# Editing a nanobody against a ribbon-helix-helix protein

The starting design was a nanobody of 116 residues with no settled way of sitting on its target, a ribbon-helix-helix domain-containing protein from Alphaproteobacteria. Every structure and binding effect described here was computed, not measured.

Target sequence: MTRPVKRSLTLRGHRTSVSLEDDFWRAFREIAEEKELPINALAAEIDAQRDLQAGLATAIRLYVLNHYRNKSAPS

Starting nanobody: QVQLQESGGGLVQAGGSLRLSCVASGRITSSNEMVWFRQAPGKERKFVAAILDDVISYAESVKGRFTISRDNAKNTVHLQMNSLKPEDTAVYYCHSFNIRTKGQYWGKGTQVTVSS

Modelled complex:
Amino acid sequence: MTRPVKRSLTLRGHRTSVSLEDDFWRAFREIAEEKELPINALAAEIDAQRDLQAGLATAIRLYVLNHYRNKSAPS
Amino acid sequence: QVQLQESGGGLVQAGGSLRLSCVASGRITSSNEMVWFRQAPGKERKFVAAILDDVISYAESVKGRFTISRDNAKNTVHLQMNSLKPEDTAVYYCHSFNIRTKGQYWGKGTQVTVSS
């Protein structure tokens, strides 16, 4: 996995940035596309729902991983 | 296509330890999330632990008792299970998900039984 790269986001009218690896960033954008949401809207939802004082980048990484975990289950 | 093979399951008394291994027979990269799930009889499959590169997470019920680790040279993931309880009894499944390609694979599971 490549090193994190700063990614620009706009949350409720304010610019912010997150440092995310290419694989995480692409997966995050793909999830937003699947959900038919703008990426800033999805990021704002993640930011609003997190209870932790952990950074937004960490919350996005966990969101991506949980999204794909929840799609996988052999029966 | 990746094949996953779990090992290390068995019967152990409460308070004991087991170390599970999952060996991949295909290409596993740092973009592959490796996950342990478990399924108790008559219950839904539940998340236990996951590792992707340096990102590790645990289910609350196993924090402090279980440790996930990865040996990239051997294409192997381990789950060290300490202080085992009867409620840890389940079939433990290894799962691989590639965040880049979206490929996913499951092992057939290994039985862990913890007696009181």

Residues are numbered sequentially along each chain, not by an antibody scheme. Each mutant carried one edit and was compared with the parent sequence, meaning the best design up to that point.

Mutant 1. The edit V to E at position 55, in CDR2, ranked worse. Neither the valine nor the glutamate version had a dependable pose, so no contact could explain the cost of adding this charge.

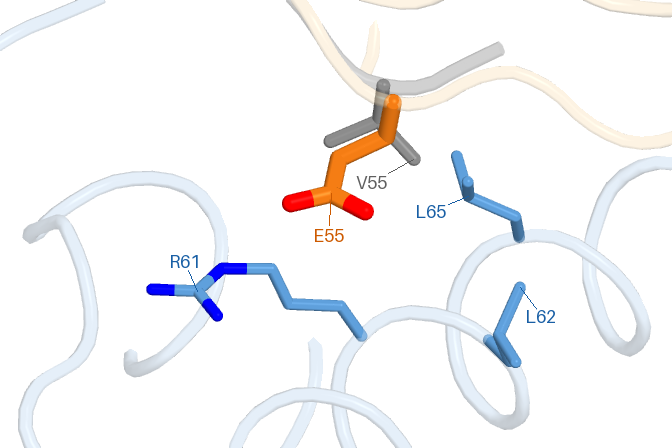
V to E at position 55 beside target R61, L62 and L65, with the old side chain gray, the new one orange and target residues blue. Here and below, any dashes link polar atoms that lie close in one sampled model; the description keeps to bonds found in a majority of the models.

Mutant 2. Changing I to R at position 99, in CDR3, was disfavored by the calculation. A branched hydrocarbon became a long, positive side chain, but placement on the target stayed uncertain and the reason remained unclear.

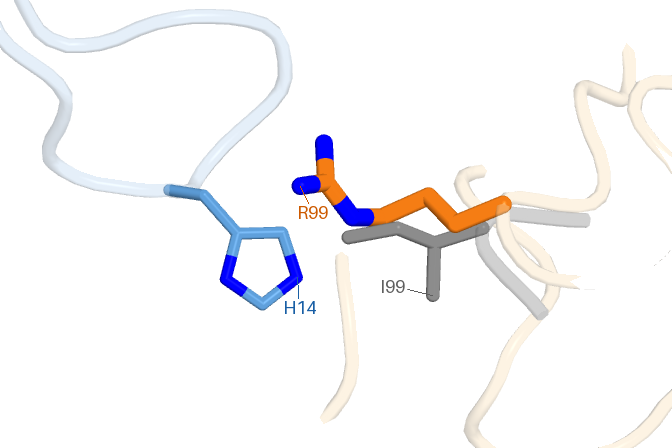
I to R at position 99 near target H14, with the old binder laid onto the new pose.

Mutant 3. With L to M at position 52, in CDR2, the nanobody was more likely to bind, by the model. It now had a defined pose, with the methionine resting against the target's M1, F24 and L65. An unbranched, flexible side chain may have fitted this hydrophobic patch more easily than leucine. The edit was kept.

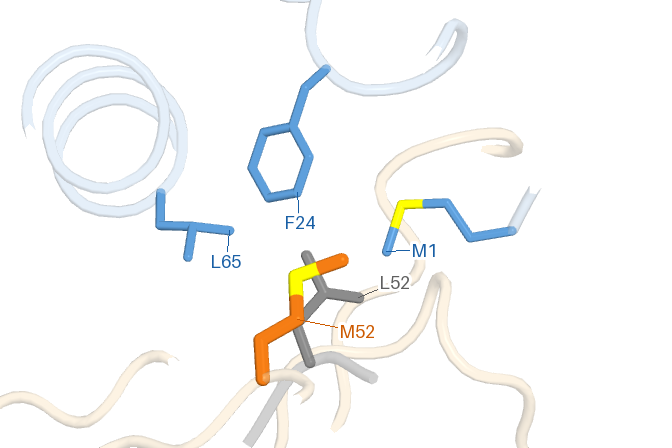
L to M at position 52, with target M1, F24 and L65.

Mutant 4. Next, Q to E at position 104, in CDR3, came out ahead in the prediction and joined the parent sequence. Both side chains hydrogen-bonded to target S72, so the contacts did not explain the gain. Possibly a negative charge suited this arginine- and lysine-bearing end of the target.

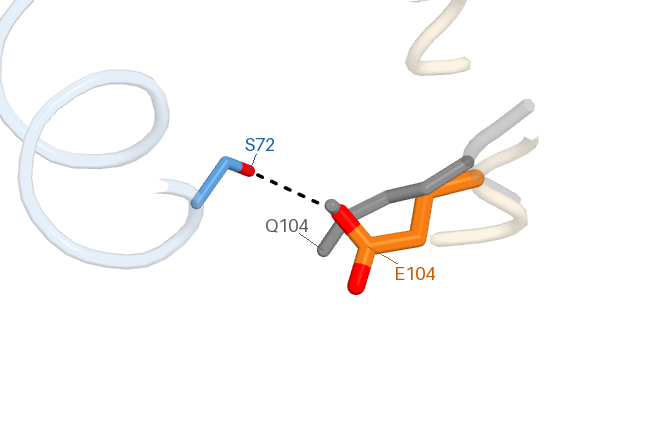
Q to E at position 104, with target S72.

Mutant 5. The edit R to Y at position 100, in CDR3, left the ranking about the same. Arginine had leaned against target D23, while tyrosine also hydrogen-bonded to it and touched target R26. Elsewhere, binder S30 gained a hydrogen bond to D23 as binder S31 lost one, and binder E33 swapped its salt bridge with target R69 for a backbone hydrogen bond. Gains and losses may have cancelled, and arginine stayed.

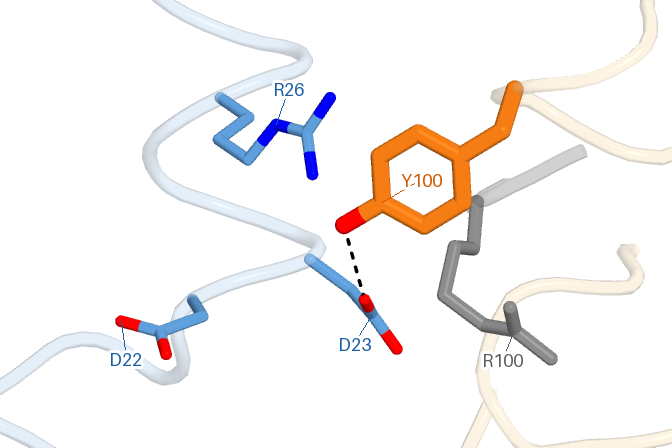
R to Y at position 100, with target D22, D23 and R26.

Mutant 6. Replacing D with G at position 53, in CDR2, was predicted to stabilize the complex and was carried forward. Neither residue made a lasting target contact, which suggests an indirect effect, perhaps through glycine's freer backbone. Binder A50 now met target L65, and binder F37 met target S72. Binder E33 traded its salt bridge with target R69 for a backbone hydrogen bond, while binder S57 let go of R69 and binder M52 of target M1.

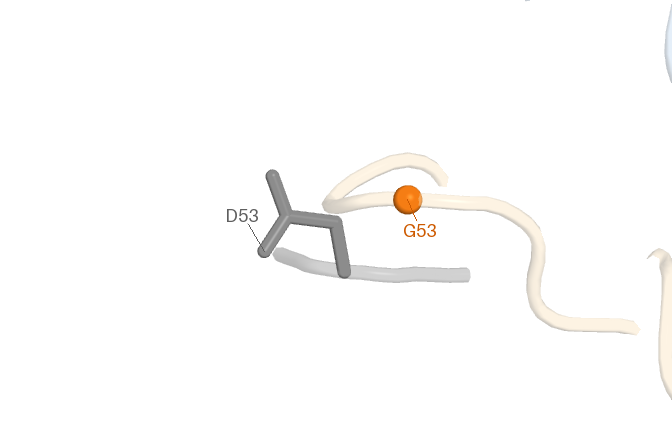
D to G at position 53, with no target residue close enough to draw.

Mutant 7. The edit R to K at position 100 ranked far worse. In the current parent sequence, arginine formed a salt bridge with target D23, despite the like charge of target R26 nearby. Lysine merely touched D23. Since neutral tyrosine had been tolerated, hydrogen bonding to that aspartate probably mattered more than positive charge alone.

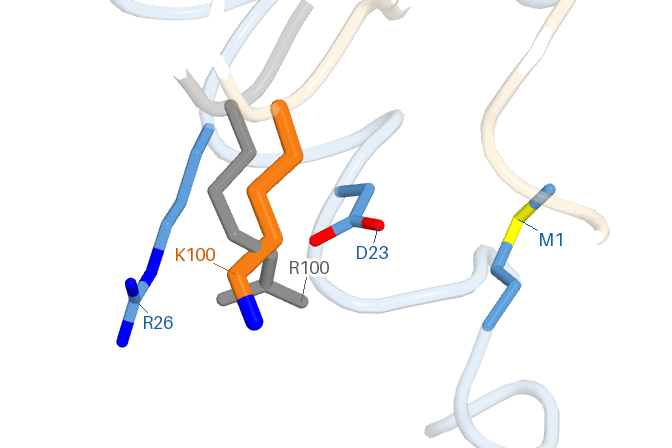
R to K at position 100, with target M1, D23 and R26.

Mutant 8. Changing V to G at position 55 was strongly disfavored by the calculation. Valine had nestled among the target's R61, L62 and L65, and without it the pose became uncertain. Together with the earlier glutamate result, this suggested that the position needed a nonpolar side chain to cover the two leucines.

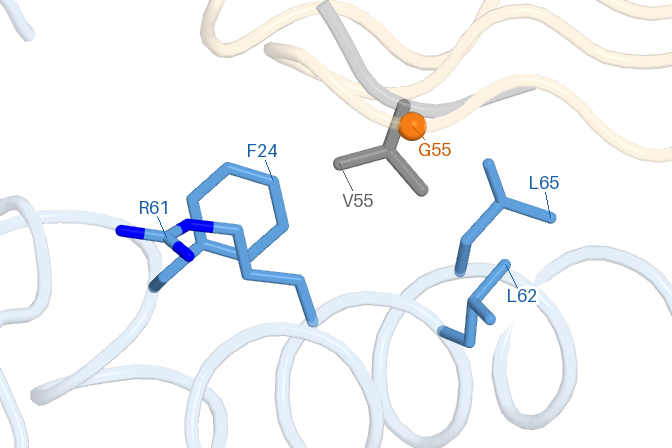
V to G at position 55, laid onto the earlier design's pose, with target F24, R61, L62 and L65.

Mutant 9. With D to H at position 54, in CDR2, the design came out behind in the prediction. Aspartate had no persistent partner, and histidine only grazed target E21 and R61, while binder F37 lost touch with target A73. These small shifts offered no clear explanation.

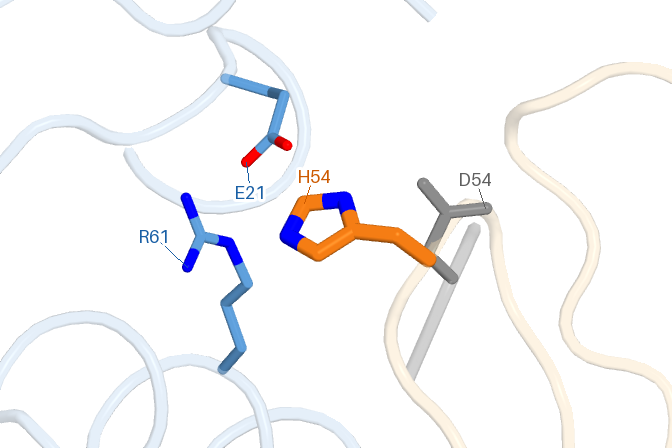
D to H at position 54, with target E21 and R61.

Mutant 10. The edit E to K at position 33, in CDR1, made the nanobody much less likely to bind, by the model. Glutamate had lain against target L65 and R69 and hydrogen-bonded to the R69 backbone. The lysine mutant had no reliable pose, plausibly because it brought a positive charge up to that arginine.

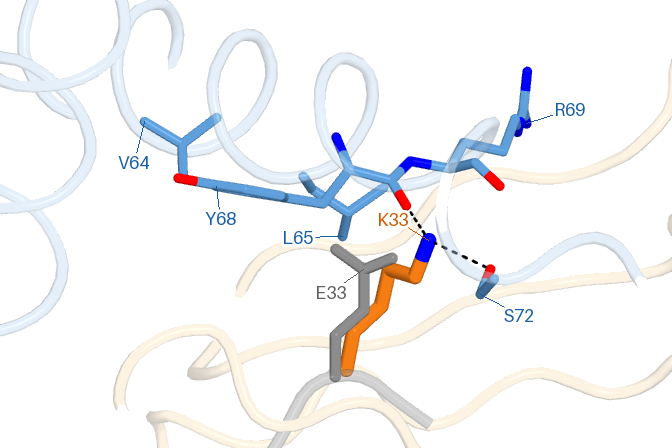
E to K at position 33, with target V64, L65, Y68, R69 and S72.

Mutant 11. Swapping S to I at position 30, in CDR1, made no real difference to the ranking. Serine had touched target M1 and hydrogen-bonded to its backbone, whereas isoleucine just brushed target T2 and E21. That bond to the end of the target chain seemed dispensable, but the parent sequence kept its serine.

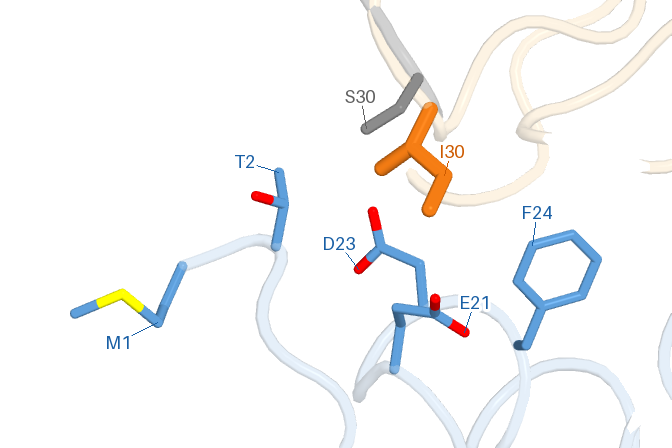
S to I at position 30, with target M1, T2, E21, D23 and F24.

Mutant 12. The edit S to L at position 57, in CDR2, was predicted to destabilize the complex. A hydrogen bond to target N66 gave way to nonpolar contact with target L65. Binder M52 lost target V64 and L65, although binder V55 reached target F24 and binder R100 gained a salt bridge with target D22. The larger side chain may have both removed a useful bond and displaced its neighbors.

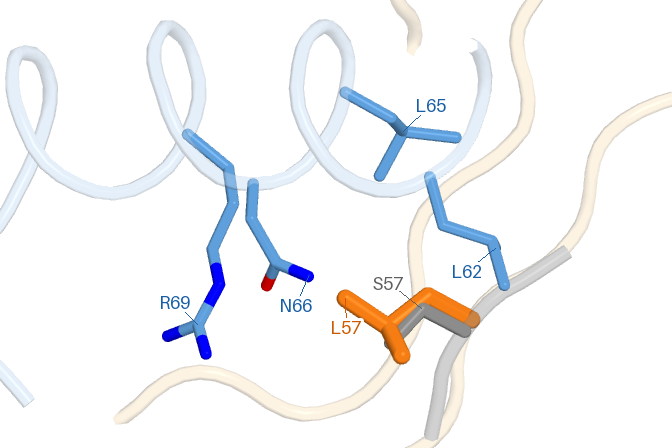
S to L at position 57, with target L62, L65, N66 and R69.

Mutant 13. Changing S to F at position 31, in CDR1, came out far behind in the prediction. Serine's hydrogen bond to target D23 was replaced by a ring pressed against that aspartate. Covering a carboxylate without offering it a polar partner is usually costly, and probably was here.

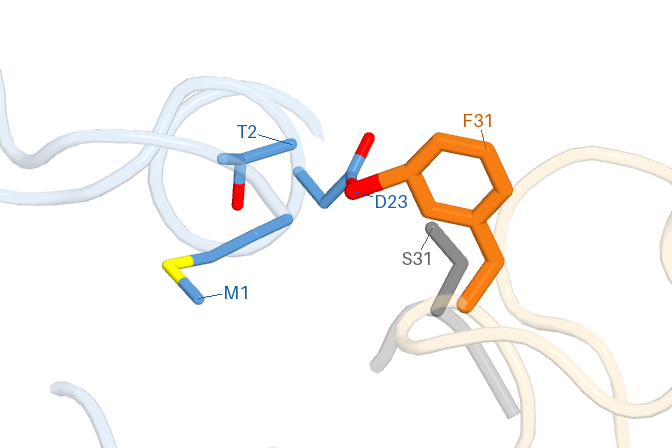
S to F at position 31, with target M1, T2 and D23.

Mutant 14. With A to F at position 50, in CDR2, the design ranked much worse. Alanine's methyl group had sat against target L65, while the phenylalanine mutant could not be placed with confidence. There was probably no room for a ring so close to the target helix.

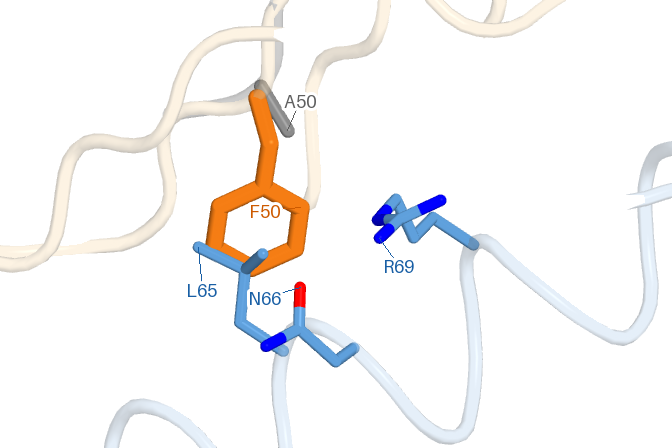
A to F at position 50, laid onto the earlier design's pose, with target L65, N66 and R69.

Mutant 15. The edit E to K at position 104 was disfavored by the calculation. Glutamate by now only skimmed target S72, and lysine hydrogen-bonded to the backbone of target K71. Binder R45 and W106 gained contact with target P74, while binder F37 lost target A73 and binder M52 lost target V64. Glutamate's lead over both glutamine and lysine pointed to a preference for negative charge.

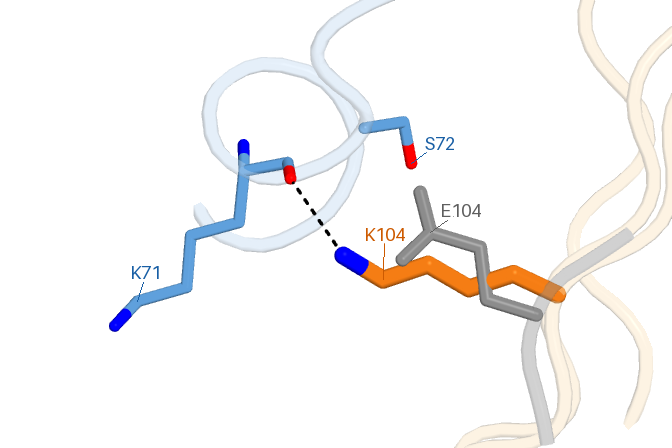
E to K at position 104, with target K71 and S72.

Mutant 16. Replacing I with H at position 51, in CDR2, was predicted to destabilize the complex severely. Isoleucine had made only glancing contact with target L65, yet the mutant had no settled pose. This residue usually points into a nanobody's core, so histidine may have disturbed the support for the loop.

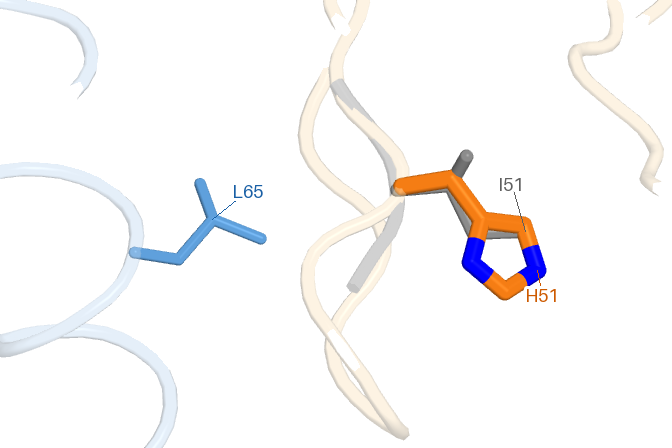
I to H at position 51, laid onto the earlier design's pose, with target L65.

Mutant 17. The edit S to Y at position 57 left the nanobody far less likely to bind, by the model. Serine had hydrogen-bonded to target N66, but with tyrosine the whole placement became doubtful. Tyrosine fared worse than leucine despite its hydroxyl, suggesting that small size mattered here.

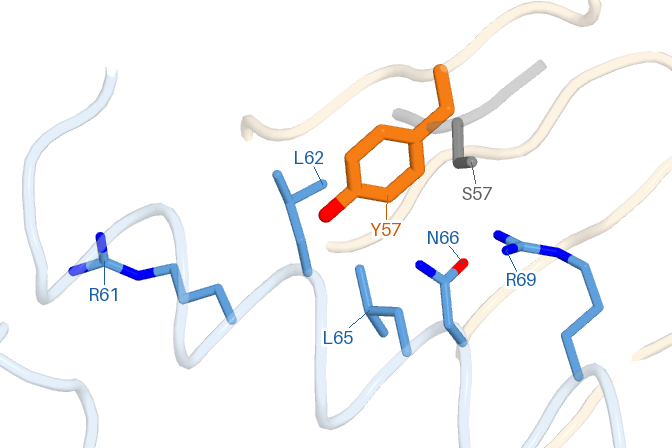
S to Y at position 57, with target R61, L62, L65, N66 and R69.

Mutant 18. Changing S to V at position 31 ranked far worse. Like phenylalanine, valine touched target D23 without replacing serine's hydrogen bond. Because a small and a large hydrophobic residue both fared badly, the missing hydroxyl was a likelier cause than bulk.

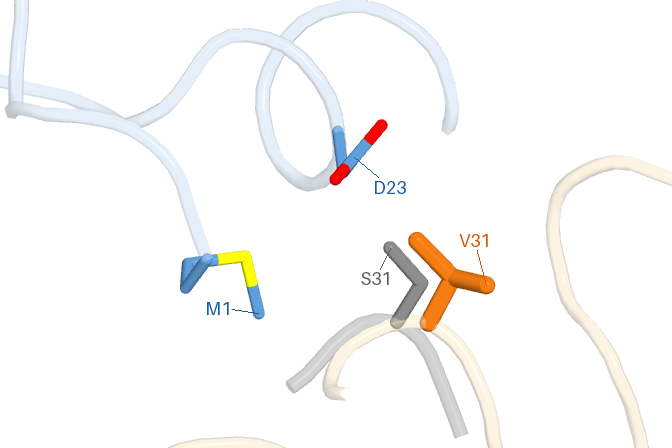
S to V at position 31, with target M1 and D23.

Mutant 19. The edit E to V at position 33 was favored by the calculation and was kept. Valine gave up glutamate's contacts with target L65 and R69 and settled against target Y68. Binder S30 and the backbone of binder S31 gained hydrogen bonds to target D23, and binder M52 shifted from target L65 toward D23. A compact, neutral residue apparently suited the aromatic neighbor better than glutamate, without the repulsion suspected for lysine.

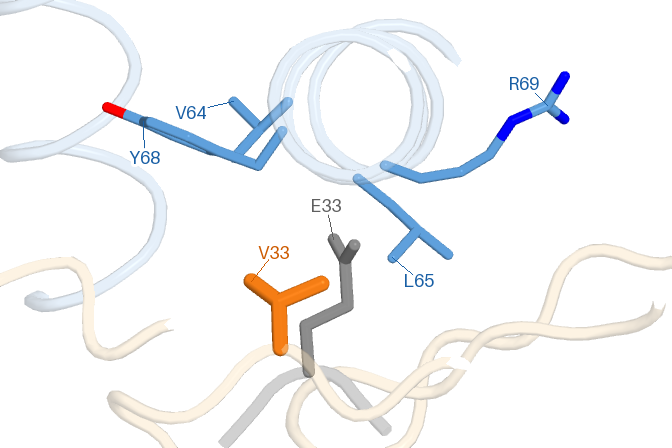
E to V at position 33, with target V64, L65, Y68 and R69.

The best design overall carried four edits: E to V at position 33, L to M at position 52, D to G at position 53 and Q to E at position 104. It ranked far better than the start and had a confidently predicted interface.

Final nanobody: QVQLQESGGGLVQAGGSLRLSCVASGRITSSNVMVWFRQAPGKERKFVAAIMGDVISYAESVKGRFTISRDNAKNTVHLQMNSLKPEDTAVYYCHSFNIRTKGEYWGKGTQVTVSS

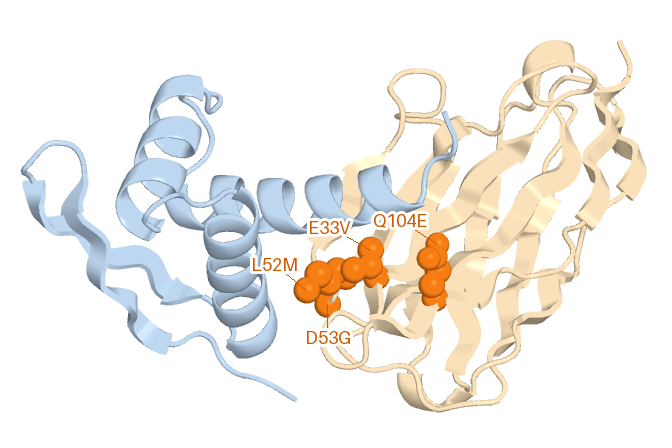
The final complex, with the target pale blue, the binder pale orange and side chains that differ from the start as orange spheres.

On this mostly helical site, the predictions favored a close nonpolar fit over the target's F24, L62, V64, L65 and Y68. The binder supplied it with flexible M52, compact V33 and V55, and small A50, alongside F97 and I99 against Y68. Binder V35 and F47 lay against target R69, and F37, H95 and R45 covered target S72 through P74, though these five were never edited.

Around that patch, the predictions favored specific polar partners. Target D23 took hydrogen bonds from binder S30 and S31, of which S31 was the sensitive one, and binder R100 formed salt bridges with target D22 and D23. Binder S57 bonded to target N66, and the untested binder K102 paired with target E30. Glycine at binder position 53 and glutamate at 104 were also preferred, perhaps for loop freedom and charge.

The binder changes to avoid, by these predictions, were bulk at 50 or 57, hydrophobic residues at 31, glycine or glutamate at 55, histidine at 51 or 54, arginine at 99, and lysine at 33, 100 or 104.